Researcher: The target is a Colicin D immunity protein domain-containing protein from Enterocloster clostridioformis, possibly just one domain of it: MENQVLQQIADYLNGKITKEEYSIIVQEYMTLCGDDLIKRNISFYQKFMESVPDICLYYVDEPDDSDYKEREFRKNIQLIYRELMNLT

The starting binder is a nanobody: QVQLQESGGGLVQAGGSLRLSCAASGYTGPIYGTGWYRQAPGKEREFVAAILSGGITLYADSVKGRFTISRDNAKNTVYLQMNSLKPEDTAVYYCAAALEERRLEPYWGQGTQVTVSS

How does it sit?

Modeller: All structures and binding outcomes here are computed estimates, and none has been measured. Numbering runs sequentially along each chain, not by an antibody scheme.

The nanobody lies against a largely helical surface. Its CDR2 covers the target's Ile25, Glu28 and Tyr29, while CDR3 lies along target residues 27 to 32. In the framework, Tyr37 hydrogen-bonds to the backbone of the target's Leu32, Phe47 rests on its Cys33 and Asp36, and Glu44 and Asp61 form salt bridges with its Lys39 and Arg40. This design is our first reference.

Researcher: In CDR3, Glu101 grazes the target's Gln27 and Leu104 rests on its Met30. If the binder carried Glu101→Asp and Leu104→Thr, would binding get stronger?

Modeller: No, predicted binding stays about the same. Asp101 still grazes Gln27, and Thr104 only brushes the target's Met30 and Thr31. The leucine's packing seems dispensable, though a new backbone hydrogen bond between binder Phe47 and target Asp36 may compensate.

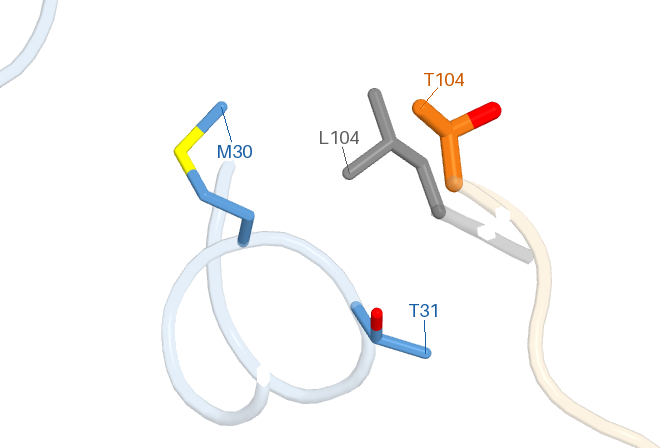
Leu104→Thr beside the target's Met30 and Thr31, with the old side chain gray, the new one orange and target residues blue. Throughout, dashed lines are the polar contacts of just the one model drawn; a bond that most other predictions lack is treated as absent in the text.

Researcher: What about Glu101→Asp alone, shortening the side chain that skims the target's Gln27: a help, a hindrance, or neither?

Modeller: Neither, really, by prediction. Asp101 has no lasting target contact, and there was probably little to lose.

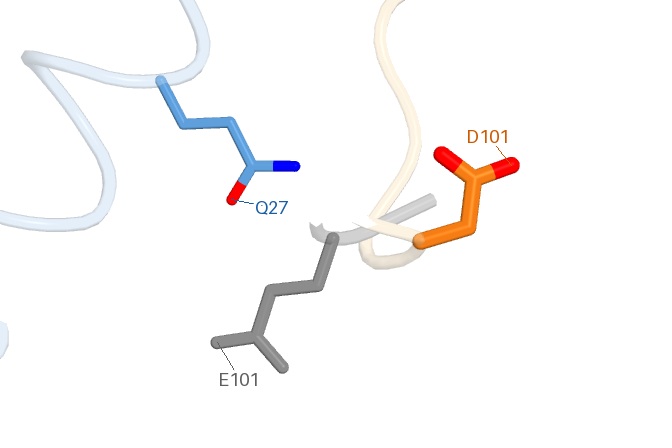
Glu101→Asp near the target's Gln27.

Researcher: Gly33 in CDR1 makes a backbone hydrogen bond to the target's Glu28, and Pro106 in CDR3 leans on its Thr31. Is Gly33→Arg with Pro106→Trp a gain-of-affinity pair?

Modeller: No, predicted affinity falls sharply, and the mutant cannot be placed reliably. Both replacements are much bulkier and may crowd the target helix, but either could be responsible.

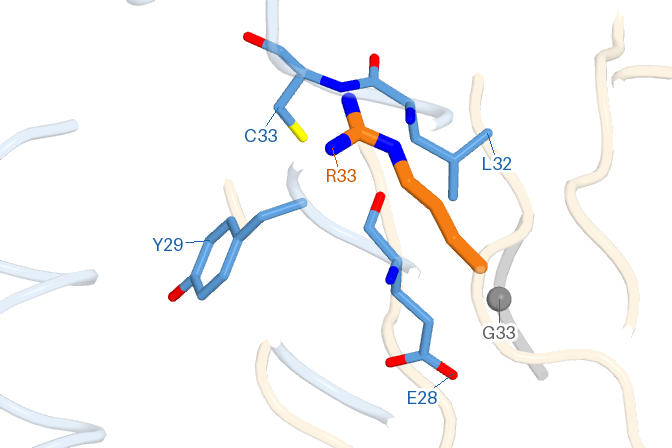
Gly33→Arg laid onto the reference pose, with the target's Glu28, Tyr29, Leu32 and Cys33.

Researcher: In CDR2, Leu52 sits against the target's Glu28 and Tyr29, and Leu58 against its Met1, Gln4 and Tyr29. Does the Leu52→Ile, Leu58→Val mutant hold on more tightly?

Modeller: Seemingly yes, in the model, and it becomes the reference. Ile52 keeps both partners, while Val58 trades the target's Met1 for Cys33. Binder Ala50 now meets target Leu32, although CDR1 loses its contact with target Ile24 and its hydrogen bond to Glu28. Side chains that branch near the backbone may seat CDR2 more snugly, but neither mutation can take the credit alone.

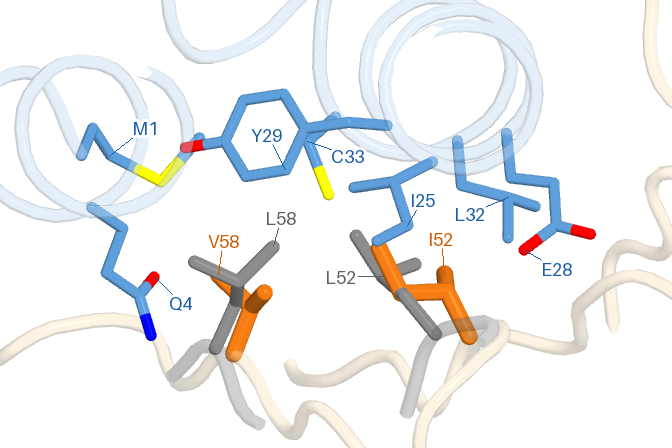
Leu52→Ile and Leu58→Val with target residues including Gln4, Glu28, Tyr29 and Cys33.

Researcher: Val58 now touches the target's Gln4, Tyr29 and Cys33. Does Val58→Pro reduce binding?

Modeller: No, predicted binding holds, and we keep valine. Proline touches the same residues, which suggests that another compact, nonpolar side chain can fill this space.

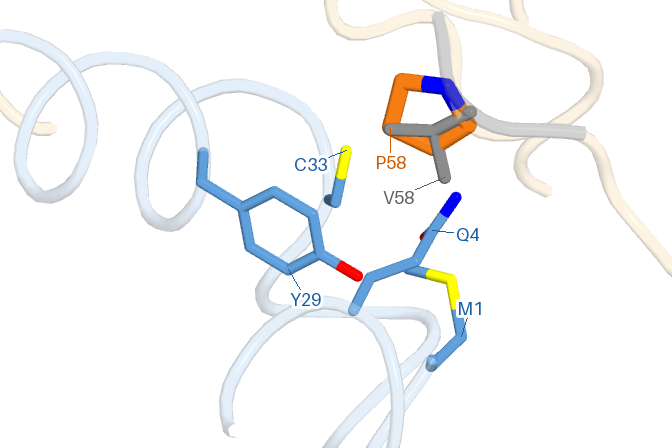
Val58→Pro among the target's Met1, Gln4, Tyr29 and Cys33.

Researcher: Ala50 in CDR2 rests on the target's Leu32. With Ala50→Ser, would binding strengthen?

Modeller: No, it is predicted to weaken instead. Serine makes only glancing contact with the target's Leu32 and Cys33. Its hydroxyl probably gives up water without finding a good partner in these greasy surroundings.

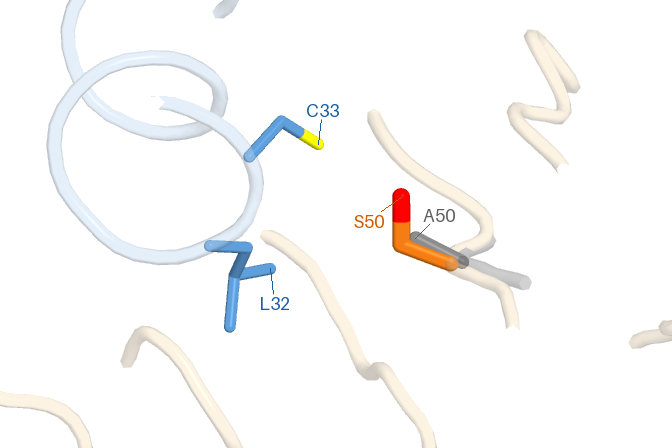
Ala50→Ser beside the target's Leu32 and Cys33.

Researcher: Val58 lies against the target's Gln4, Tyr29 and Cys33, and Glu105 in CDR3 skims its Thr31. What is your verdict on Val58→Leu with Glu105→Thr?

Modeller: A hindrance, the predictions say. Leu58 returns to the target's Met1 and keeps Tyr29 but leaves Gln4 and Cys33, while Thr105 still only skims Thr31. That fits a preference for compact residues at 58, though the mutation at 105 may contribute.

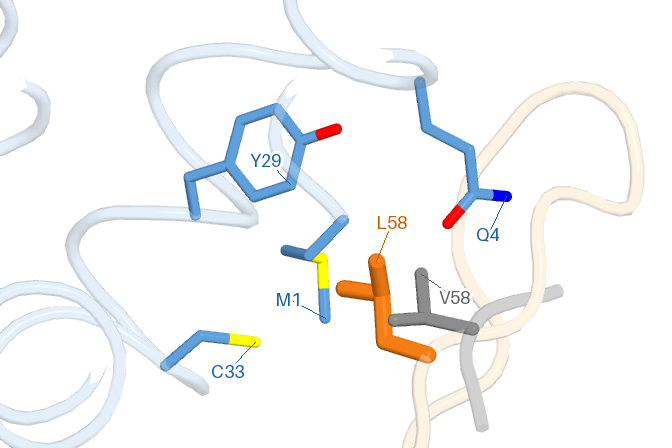
Val58→Leu with the target's Met1, Gln4, Tyr29 and Cys33.

Researcher: Ile52 contacts the target's Glu28 and Tyr29, and Ile56, also in CDR2, its Ile25. Does Ile52→Arg with Ile56→Leu gain affinity?

Modeller: No, computed affinity drops steeply, and no trustworthy pose emerges. Arginine might seem a natural partner for Glu28, but a long, charged side chain may not fit such a closely packed spot. The mutation at 56 cannot be ruled out.

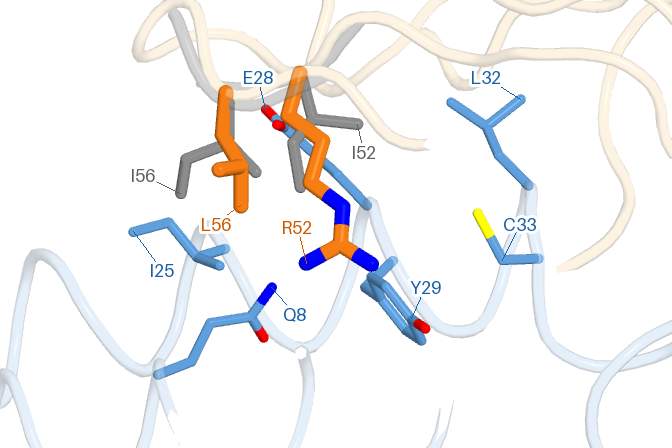
Ile52→Arg and Ile56→Leu laid onto the reference pose, with target residues including Ile25, Glu28 and Tyr29.

Researcher: Tyr32 in CDR1 leans on the target's Glu28. Does the Tyr32→Leu mutant grip more tightly?

Modeller: Seemingly not; its modelled grip stays similar, so tyrosine remains. The leucine touches the target's Ile24 as well as Glu28, while CDR3 loses several polar links and gains a backbone hydrogen bond. The aromatic ring appears unnecessary.

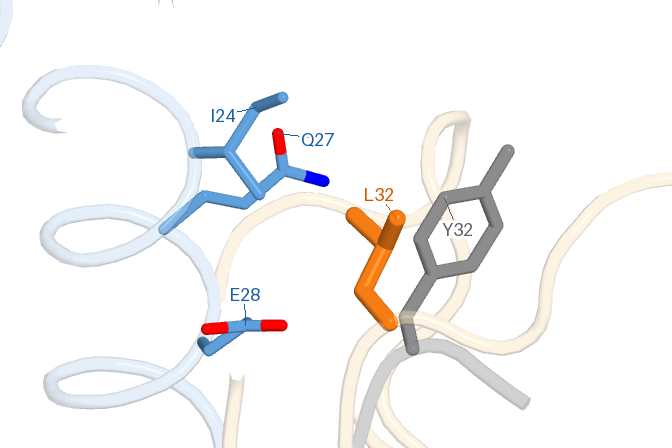
Tyr32→Leu near the target's Ile24, Gln27 and Glu28.

Researcher: Gly54 in CDR2 has no consistent contact with the target. Does Gly54→Leu reduce binding?

Modeller: No, it increases predicted binding, and this mutant becomes the reference. Leu54 reaches the target's Glu21 and Ile25. It probably buries nonpolar surface that glycine left uncovered, including the carbon stem of the glutamate.

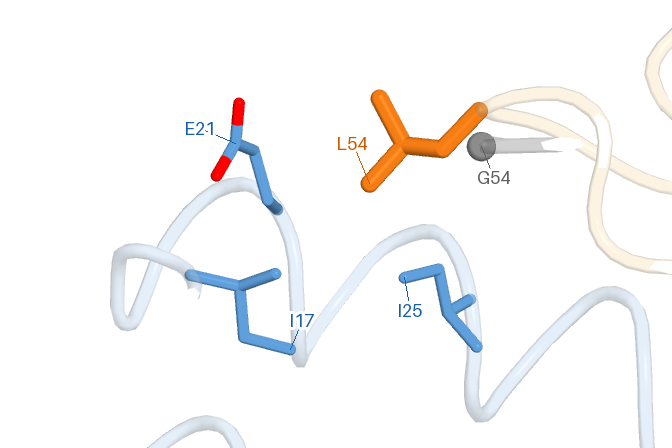
Gly54→Leu with the target's Ile17, Glu21 and Ile25.

Researcher: In this reference, Ile52 rests against the target's Glu28. If the binder carried Ile52→His, would binding get stronger?

Modeller: No, the prediction is weaker binding. Histidine touches the target's Glu28 and Tyr29, and binder Gly33 and Ala98 gain contacts with Glu28. However, binder Tyr32 leaves Glu28, and Val58 leaves the target's Cys33. A flat, polar ring may fit less well than an aliphatic side chain and unsettle its neighbours.

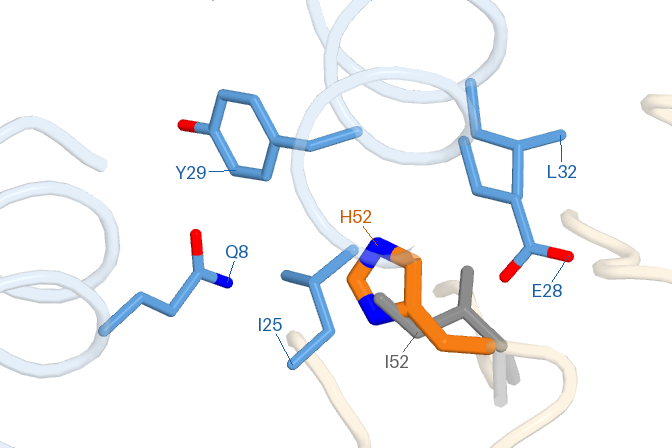
Ile52→His with target residues including Ile25, Glu28 and Tyr29.

Researcher: Leu54 covers the target's Glu21 and Ile25. Is Leu54→Ile a help, a hindrance, or neither?

Modeller: Neither, as modelled, so leucine stays. Isoleucine loses Glu21 but keeps Ile25, suggesting that covering Ile25 matters more than the exact branching.

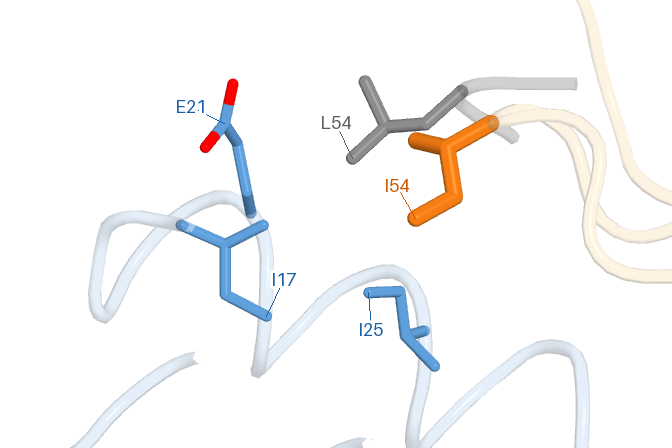
Leu54→Ile with the target's Ile17, Glu21 and Ile25.

Researcher: Ala98 in CDR3 sits against the target's Thr31 and Leu32. Is Ala98→Val a gain-of-affinity mutation?

Modeller: No, predicted affinity is essentially unchanged, and alanine stays. Valine touches the same residues, while CDR3's backbone hydrogen bonds to the target's Gln27 reshuffle. The extra bulk fits but reaches no new partner.

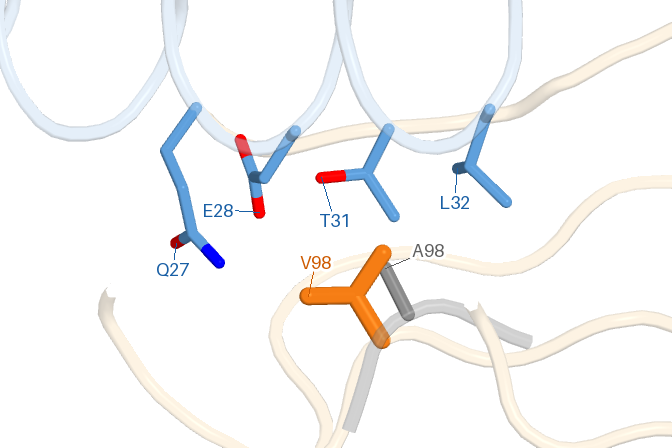
Ala98→Val with the target's Gln27, Glu28, Thr31 and Leu32.

Researcher: Ser53 in CDR2 hydrogen-bonds to the target's Glu28 through both backbone and side chain, and Val58 touches its Gln4, Tyr29 and Cys33. Does the Ser53→Lys, Val58→Asn mutant hold on more tightly?

Modeller: Seemingly not; its predicted grip loosens greatly, and its position becomes uncertain. Lysine removes the hydroxyl that bonded to Glu28, and asparagine puts a polar amide where nonpolar residues sat. Either or both could explain it.

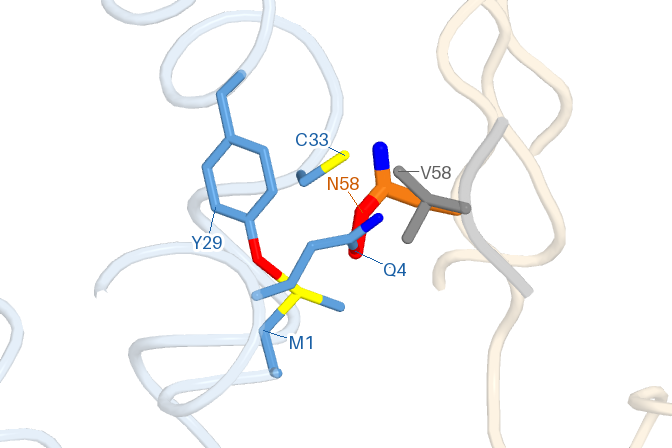
Val58→Asn with the target's Met1, Gln4, Tyr29 and Cys33.

Researcher: Leu104 in CDR3 now lies on the target's Met30 and Met49. Does Leu104→Ile reduce binding?

Modeller: No, computed binding holds, and the reference stands. Isoleucine leaves both methionines and just brushes the target's Thr31. As with threonine earlier, this packing appears to count for little.

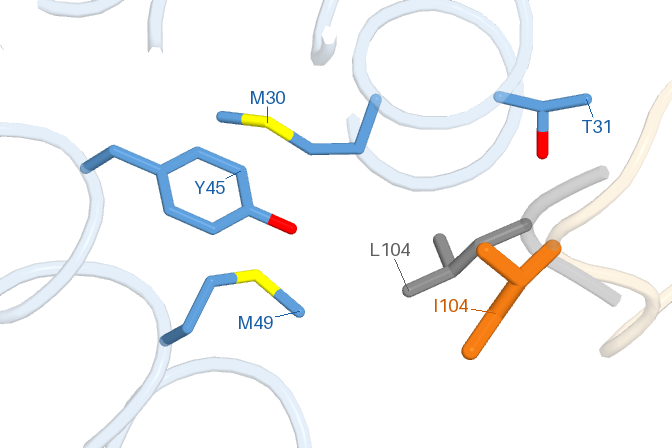
Leu104→Ile near the target's Met30, Thr31, Tyr45 and Met49.

Researcher: Back at Ala98, against the target's Thr31 and Leu32, would Ala98→Ile strengthen binding?

Modeller: Yes, it is predicted to get stronger, and this mutant becomes the reference. Ile98 keeps both contacts and adds the target's Glu28. Being one carbon longer than valine, it may fill space that valine cannot. The gain comes even though binder Tyr32 leaves Glu28, and Arg102 and Arg103 lose backbone hydrogen bonds to the target.

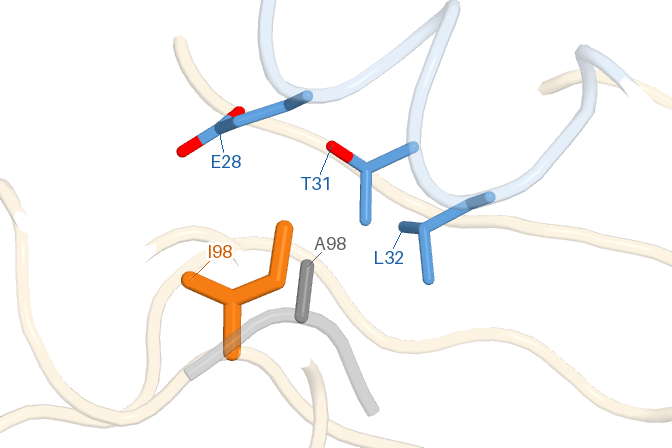
Ala98→Ile with the target's Glu28, Thr31 and Leu32.

Researcher: Which design comes out best overall?

Modeller: The one carrying Leu52→Ile, Gly54→Leu, Leu58→Val and Ala98→Ile: QVQLQESGGGLVQAGGSLRLSCAASGYTGPIYGTGWYRQAPGKEREFVAAIISLGITVYADSVKGRFTISRDNAKNTVYLQMNSLKPEDTAVYYCAAILEERRLEPYWGQGTQVTVSS

Its predicted binding is far better than the starting design's, although the modelled interface is only moderately confident.

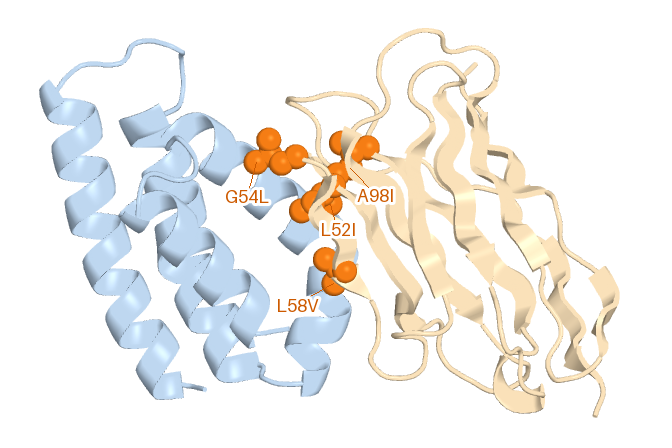
The whole final complex, with the target pale blue, the binder pale orange and side chains that differ from the start as orange spheres.

Researcher: So what does this target want from a binder?

Modeller: The predictions favor close, nonpolar packing along the target helix from Glu21 to Cys33, carried mainly by CDR2 and binder position 98. They favor alanine at 50 against the target's Leu32, isoleucine at 52 against its Glu28 and Tyr29, and leucine or isoleucine at 54 over its Ile25. Position 58 suits compact valine or proline, and 98 suits a side chain with isoleucine's reach.

Binder Ser53's hydrogen bonds to the target's Glu28 persist, as do the framework contacts of Tyr37, Glu44, Phe47 and Asp61, though no mutant isolates their worth. Binder positions 32, 101 and 104 tolerate the replacements tried.

The predictions argue against serine at 50 and histidine at 52. They also suggest avoiding long, positively charged side chains at 33, 52 and 53, despite the target's nearby Glu28, although each of those came with a second mutation.